Researcher: The target is a YbgA family protein from Clostridium thailandense, possibly just one domain of it: MIDKAERKRIEEEWAKYKYCIMERSYKFYKEISKSLSHSNISYEQFIGQINQFMSIKTDKSQILNTIYHVWGYFKKIASEEEKKQVLILINKYKNNQCSEREIKTLLYQYALKYNVTYLINSYYFNK

The starting binder is a nanobody, numbered sequentially rather than by an antibody scheme: QVQLVETGGGLVQTGGSLRLSCKASGRTDDILIVGWFRQAPGKERDFVAKINIVLEETTYADSVKGRFTISRDNASNMVYLLMNNLKPEDTAVYYCAASEFVYLYGLSPEDYDYWGQGTQVTVSS

A model of the two together, with the target as the first chain:
Amino acid sequence: MIDKAERKRIEEEWAKYKYCIMERSYKFYKEISKSLSHSNISYEQFIGQINQFMSIKTDKSQILNTIYHVWGYFKKIASEEEKKQVLILINKYKNNQCSEREIKTLLYQYALKYNVTYLINSYYFNK
Amino acid sequence: QVQLVETGGGLVQTGGSLRLSCKASGRTDDILIVGWFRQAPGKERDFVAKINIVLEETTYADSVKGRFTISRDNASNMVYLLMNNLKPEDTAVYYCAASEFVYLYGLSPEDYDYWGQGTQVTVSS
């Protein structure tokens, strides 16, 4: 059984990786999330899983799904104009008219504007 | 997990209106899509409408465009299907469905993780 400090370290690091994992595989995101709820894996085992799953290439459907989940942080606080901007970029991305990076840049700007610390600290925006 | 309960079905005359409600409860934080399907006797479940609940983007089957409206109440985890100008061909059991993943099309029952038990809509001539 791992101690409280190791558990806290794992949970903090998972919060930073979870959207990186999600855009690679929603299935693996759910598996890791469930595993952390039900088992006492060590930090070394946890990082091993993260490294394995971070090697998976993203694809368009997983990227879009993750964008929708991240947008969920803003749905109750963003203006109608900000929502329209995100929808425009999502539609452009679906049509190969903009990059994932453009959408992530806009989402990071909203995270800063609304002080959504969970997203500000996420590795999802590191590129 | 997630539980979905439909209400608002019933008997209505051709040309009439009916509003279905879907209440989601349980672990709903990861739900992105709520949709309605319908199943007429002897038929497969057919797509009716869906809403992306974080962006309120809606999609309708061609057979219901302009007559049906899907909407969401932000405060209550309720999704509604307002059905106007009902026709006998709209008679079916209507199912609420939900997904944690936005599929490109999302028009097949296989794209949905959770289902309600259904509510009967009967449109008499």

How does it sit?

Modeller: All structures and outcomes here come from computation, not measurement. The nanobody lies against a mostly helical surface, with its L32, N52, V54, L55 and V102 gathered around target Y68. In CDR2, V54 and L55 also meet target W71, and E56 forms a salt bridge with target K83. In CDR3, E100 pairs with target K30 and hydrogen-bonds to Y26 and H69, while F101 rests against target Y26, S61, Q62 and N65.

Researcher: Does the V102G mutant bind more tightly than the starting design?

Modeller: No, it is predicted to bind less tightly. Binder V102 leans on target Y68 and makes a backbone hydrogen bond to N65. Glycine removes the side chain and frees the backbone, which may unsettle this version of CDR3, but the mutant cannot be placed reliably.

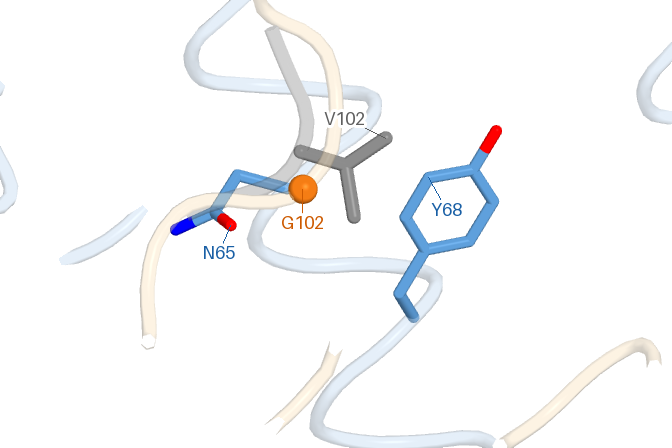
V102G beside target N65 and Y68, with the old side chain gray, the new one orange and target residues blue. In every panel, a dashed line is a polar contact in that particular model; the text counts only contacts that most of the models share.

Researcher: Is the mutant with S99T and F101Y the better binder?

Modeller: No, it is predicted to be worse. Binder S99 has no consistent contact, while F101 fits among target Y26, S61, Q62 and N65. An added hydroxyl might crowd that spot, but the binding position becomes uncertain and the edits cannot be separated.

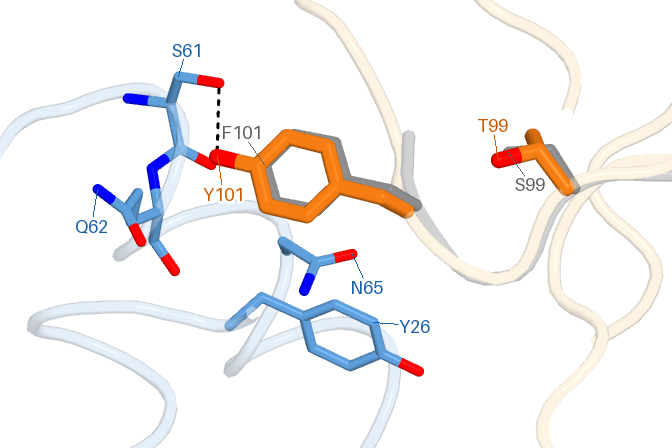
F101Y and S99T with target Y26, S61, Q62 and N65.

Researcher: Does L32V hold onto the target as well as before?

Modeller: No, it is expected to hold on less well. L32, in CDR1, lies against the rings of target Y68 and H69. The shorter valine may not reach them, although no dependable structure shows this.

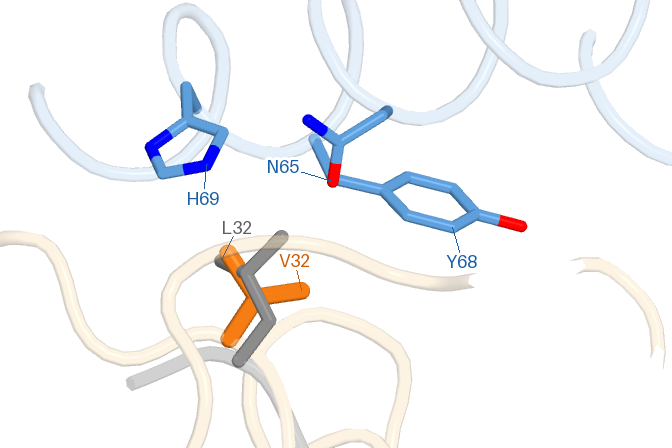
L32V with target N65, Y68 and H69.

Researcher: Does I53T reduce affinity?

Modeller: No, predicted affinity increases, making this the best design so far. Either side chain only grazes target K75, so the effect is probably indirect. Binder L55 gains contact with target V86 and binder L104 with target K94, while E56 loses its salt bridge to target K83. The smaller, more polar threonine may let CDR2 settle differently.

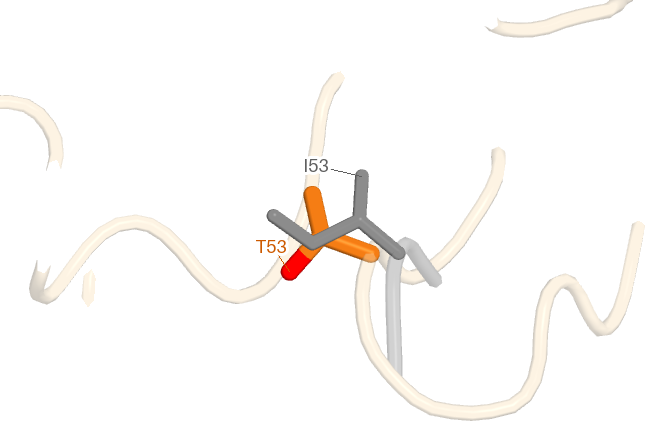
I53T, with no target residue near enough to draw.

Researcher: With T53 in place, is binding gained or reduced by V102G?

Modeller: Predicted binding is greatly reduced. The edit again removes the valine that touches target Y68, and the complex is too uncertain to say whether the backbone bond to target N65 survives.

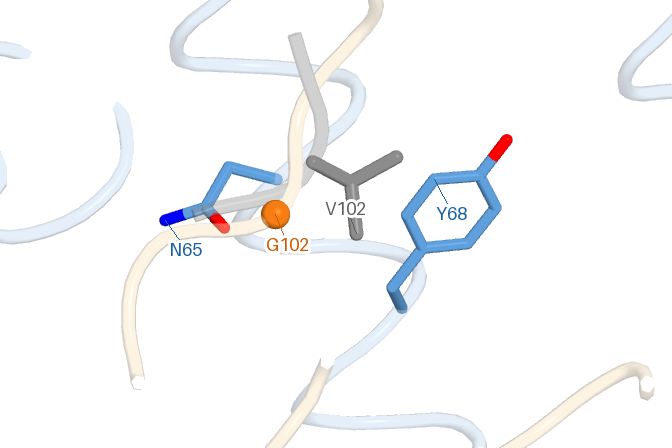
V102G with target N65 and Y68.

Researcher: Do E56D and Y103G together bind more tightly than the best design so far?

Modeller: Yes, more tightly in the prediction, and both are kept. Binder D56 restores the salt bridge to target K83. Y103 has no consistent contact, and glycine only brushes target S61 and N65, but neighbouring L104 now lies against target K60 and S61, with a backbone hydrogen bond to S61. Glycine may let the loop turn closer. CDR2 gives up contacts from N52, V54 and L55 to target Y68, G72 and V86, respectively. Neither edit can take sole credit.

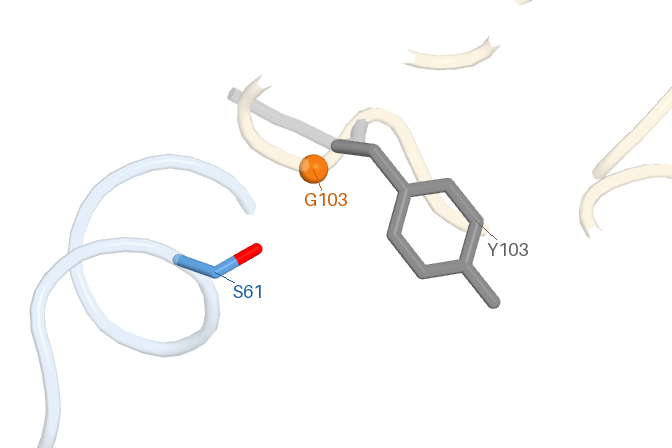
Y103G beside target S61.

Researcher: Is the mutant with N52F and V54G the better binder?

Modeller: No, it is predicted to be far worse. Binder F52 meets target Y68 more fully than asparagine does. G54 keeps the backbone hydrogen bond to target W71 but loses valine's contacts with Y68, W71 and K75. The D56 salt bridge also goes, as do the contacts of binder L55 with target L87 and binder E57 with target Y68. A gap at 54, bulk at 52, or both may displace CDR2.

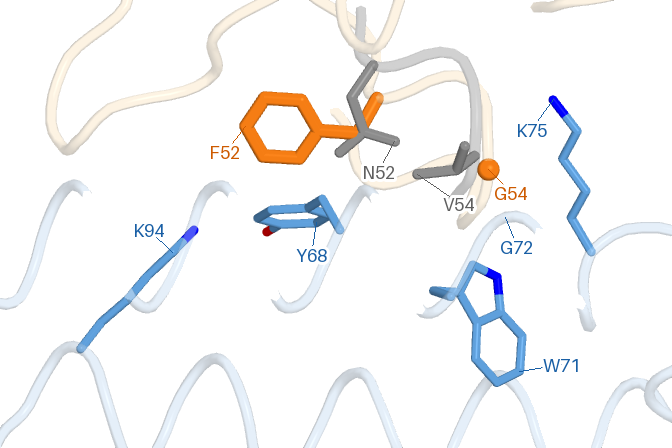
V54G and N52F with target Y68, W71, G72, K75 and K94.

Researcher: With D30N and G103R, does it hold on as well as before?

Modeller: Yes, about as well in the model, so neither is kept. Binder residue 30 stays peripheral, skimming target H69 and now Y26, and R103 finds no steady partner. Binder L104 leaves target K60 and S61 for K94, while N52 regains target Y68. These exchanges may roughly cancel.

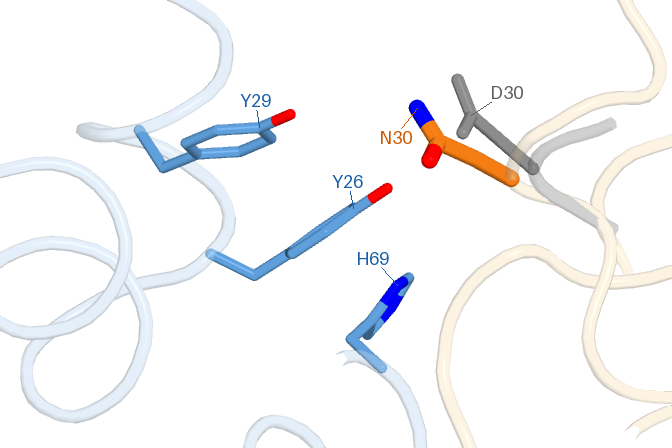
D30N with target Y26, Y29 and H69.

Researcher: Does L104I reduce affinity?

Modeller: Yes, predicted affinity decreases. Isoleucine still meets target K60 and S61 but loses leucine's contact with L64 and the backbone bond to S61, although binder V54 regains target G72. The two are equal in size, so branching next to the backbone probably fits less well.

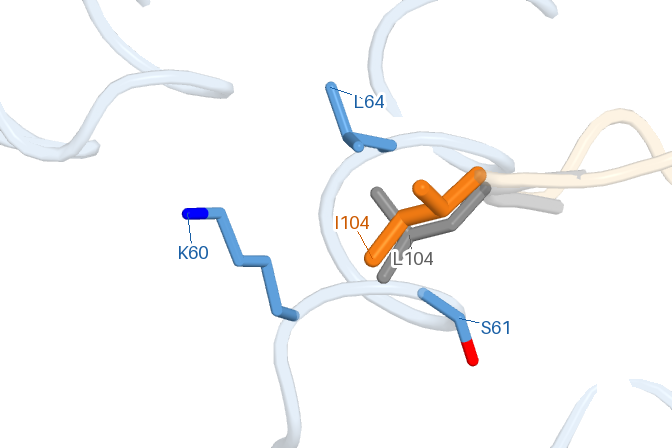
L104I with target K60, S61 and L64.

Researcher: Is binding gained or reduced with D30L and L55W?

Modeller: Computed binding is sharply reduced, with no trustworthy arrangement of the complex. Binder D30 hardly reaches target H69, whereas L55 nestles among target Y68, W71, K83 and L87. Tryptophan may be too large there, though losing the charge at binder position 30 could also matter.

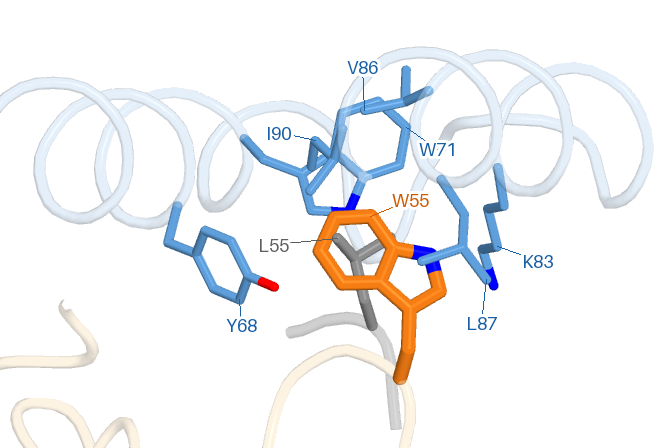
L55W with target Y68, W71, K83, V86, L87 and I90.

Researcher: Does the mutant with V54T and L55N bind more tightly?

Modeller: No, it is expected to bind far less tightly, and its placement is unresolved. Both original side chains cover target Y68 and W71. The replacements are similar in size but polar, and burying polar groups without hydrogen-bond partners is costly, which could explain the drop.

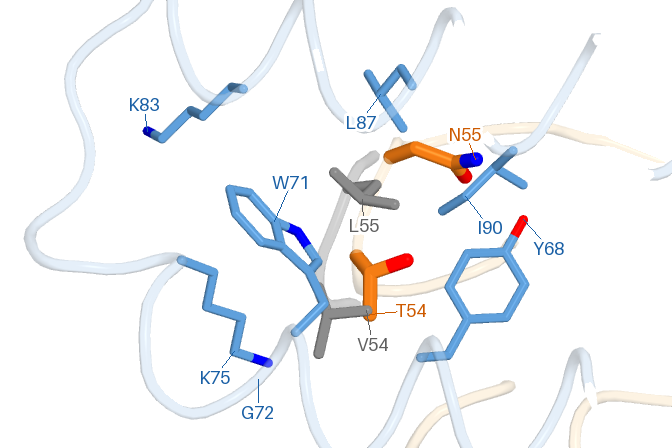
L55N and V54T with target Y68, W71, G72, K75, K83, L87 and I90.

Researcher: Do T53D and F101Q make a better binder?

Modeller: No, the prediction is worse. Binder position 53 still only grazes target K75. Q101 stays against target Y26 and N65 and hydrogen-bonds to Q62 and N65, but loses the ring's snug contact with S61 and Q62. Binder L104 slips off target S61 and L64, and E57 off target Y68. The new bonds may not repay those losses, though D53 could contribute.

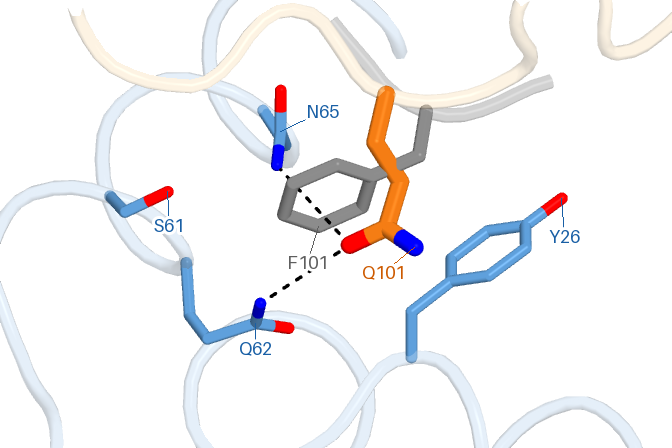
F101Q with target Y26, S61, Q62 and N65.

Researcher: Does L104W hold on as well as before?

Modeller: No, it is modelled as holding on less well. Tryptophan merely brushes target S61, giving up K60, L64 and the backbone bond, despite binder N52 and L55 regaining target Y68 and V86. As with isoleucine, shape seems to matter more than hydrophobicity alone.

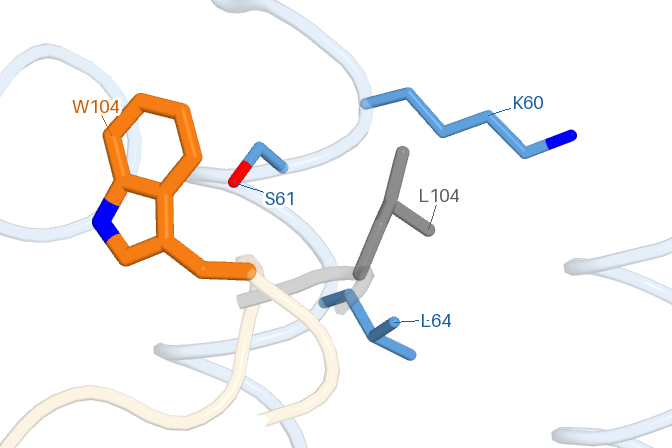
L104W with target K60, S61 and L64.

Researcher: Does D56Q reduce affinity?

Modeller: Yes, computed affinity falls. Neutral glutamine cannot form aspartate's salt bridge and scarcely meets target K83. Binder N52 also replaces E57 against target Y68, but the lost charge pair is the simplest explanation.

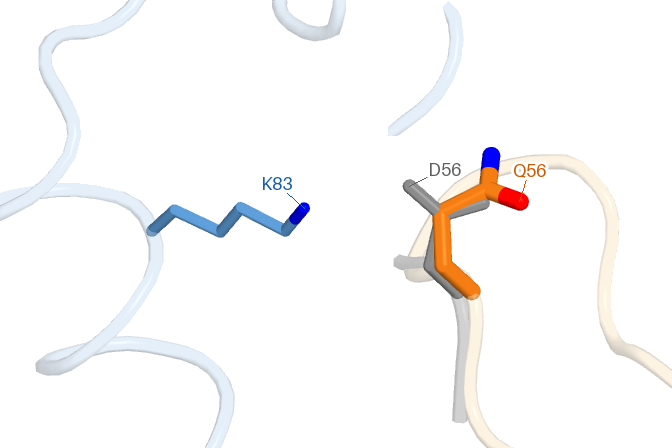
D56Q beside target K83.

Researcher: Is binding gained or reduced with N52R and L104E?

Modeller: Predicted binding is heavily reduced. Binder N52, lightly touching target Y68, becomes long and charged, and the leucine against target K60, S61 and L64 becomes an acid. Either could disturb the fit, and with no reliable structure there is no evidence that E104 pairs with K60.

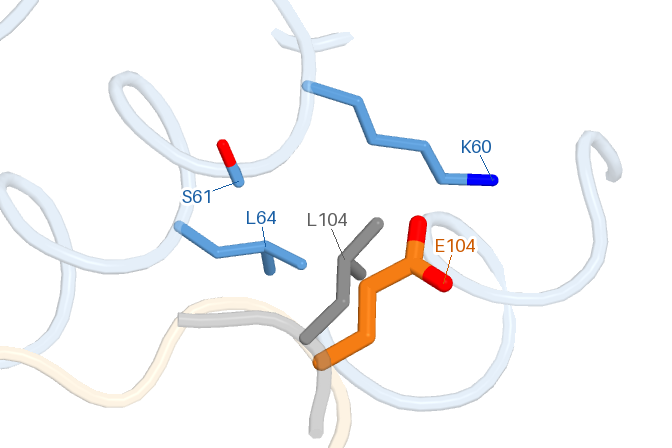
L104E with target K60, S61 and L64.

Researcher: Does V102G with G106N bind more tightly than the best design so far?

Modeller: Yes, it is predicted to bind far more tightly, and both are kept. Binder G102 loses valine's contact with target Y68 but keeps the backbone bond to N65. Binder N52 now lies against Y68, and E57 no longer does. Position 106 has no consistent contact before or after, so the contacts do not explain the gain. V102G alone is unfavorable in earlier designs, which suggests it depends on its surroundings, perhaps G103 or N106 shaping the loop.

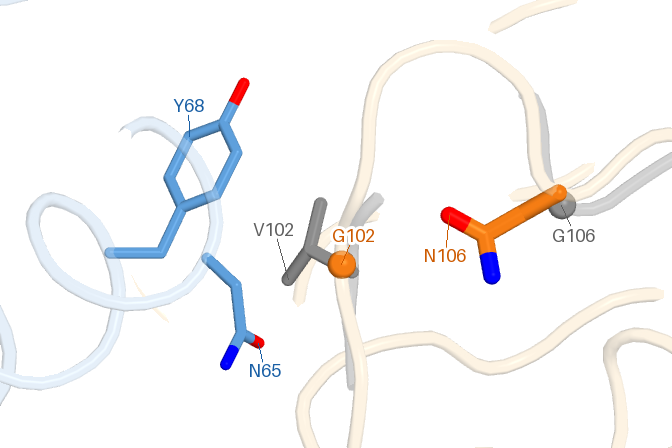
V102G and G106N with target N65 and Y68.

Researcher: Which design is best overall?

Modeller: That last mutant, carrying I53T, E56D, V102G, Y103G and G106N. Its interface is confidently modelled, and its predicted binding is far better than the start's.

Its sequence is: QVQLVETGGGLVQTGGSLRLSCKASGRTDDILIVGWFRQAPGKERDFVAKINTVLDETTYADSVKGRFTISRDNASNMVYLLMNNLKPEDTAVYYCAASEFGGLYNLSPEDYDYWGQGTQVTVSS

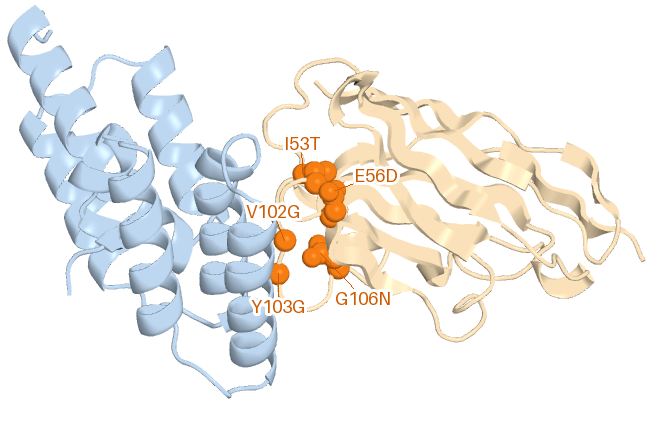
The final complex, with the target pale blue, the binder pale orange and side chains that differ from the start as orange spheres.

Researcher: What does this target want from a binder?

Modeller: The predictions favor moderately sized nonpolar side chains around target Y68, H69 and W71, supplied by binder L32, V54 and L55. They favor phenylalanine at binder 101, beside target Y26, and leucine at 104, against target K60 and L64. Some of these preferences rest on paired edits and are less certain.

Acids complement the surrounding lysines. In the final model, binder D56 pairs with target K83, E57 with target K94, and D30 and E100 with target K30, though only position 56 is tested alone. Backbone hydrogen bonds from binder 54, 100, 102 and 104 reach target W71, H69, N65 and S61, respectively. Threonine is favored over isoleucine at binder 53, and glycine at 102 only alongside the other loop edits.

The predictions argue against shortening binder L32, reshaping L104, neutralizing D56, or making the V54 and L55 pair much smaller, bulkier or polar.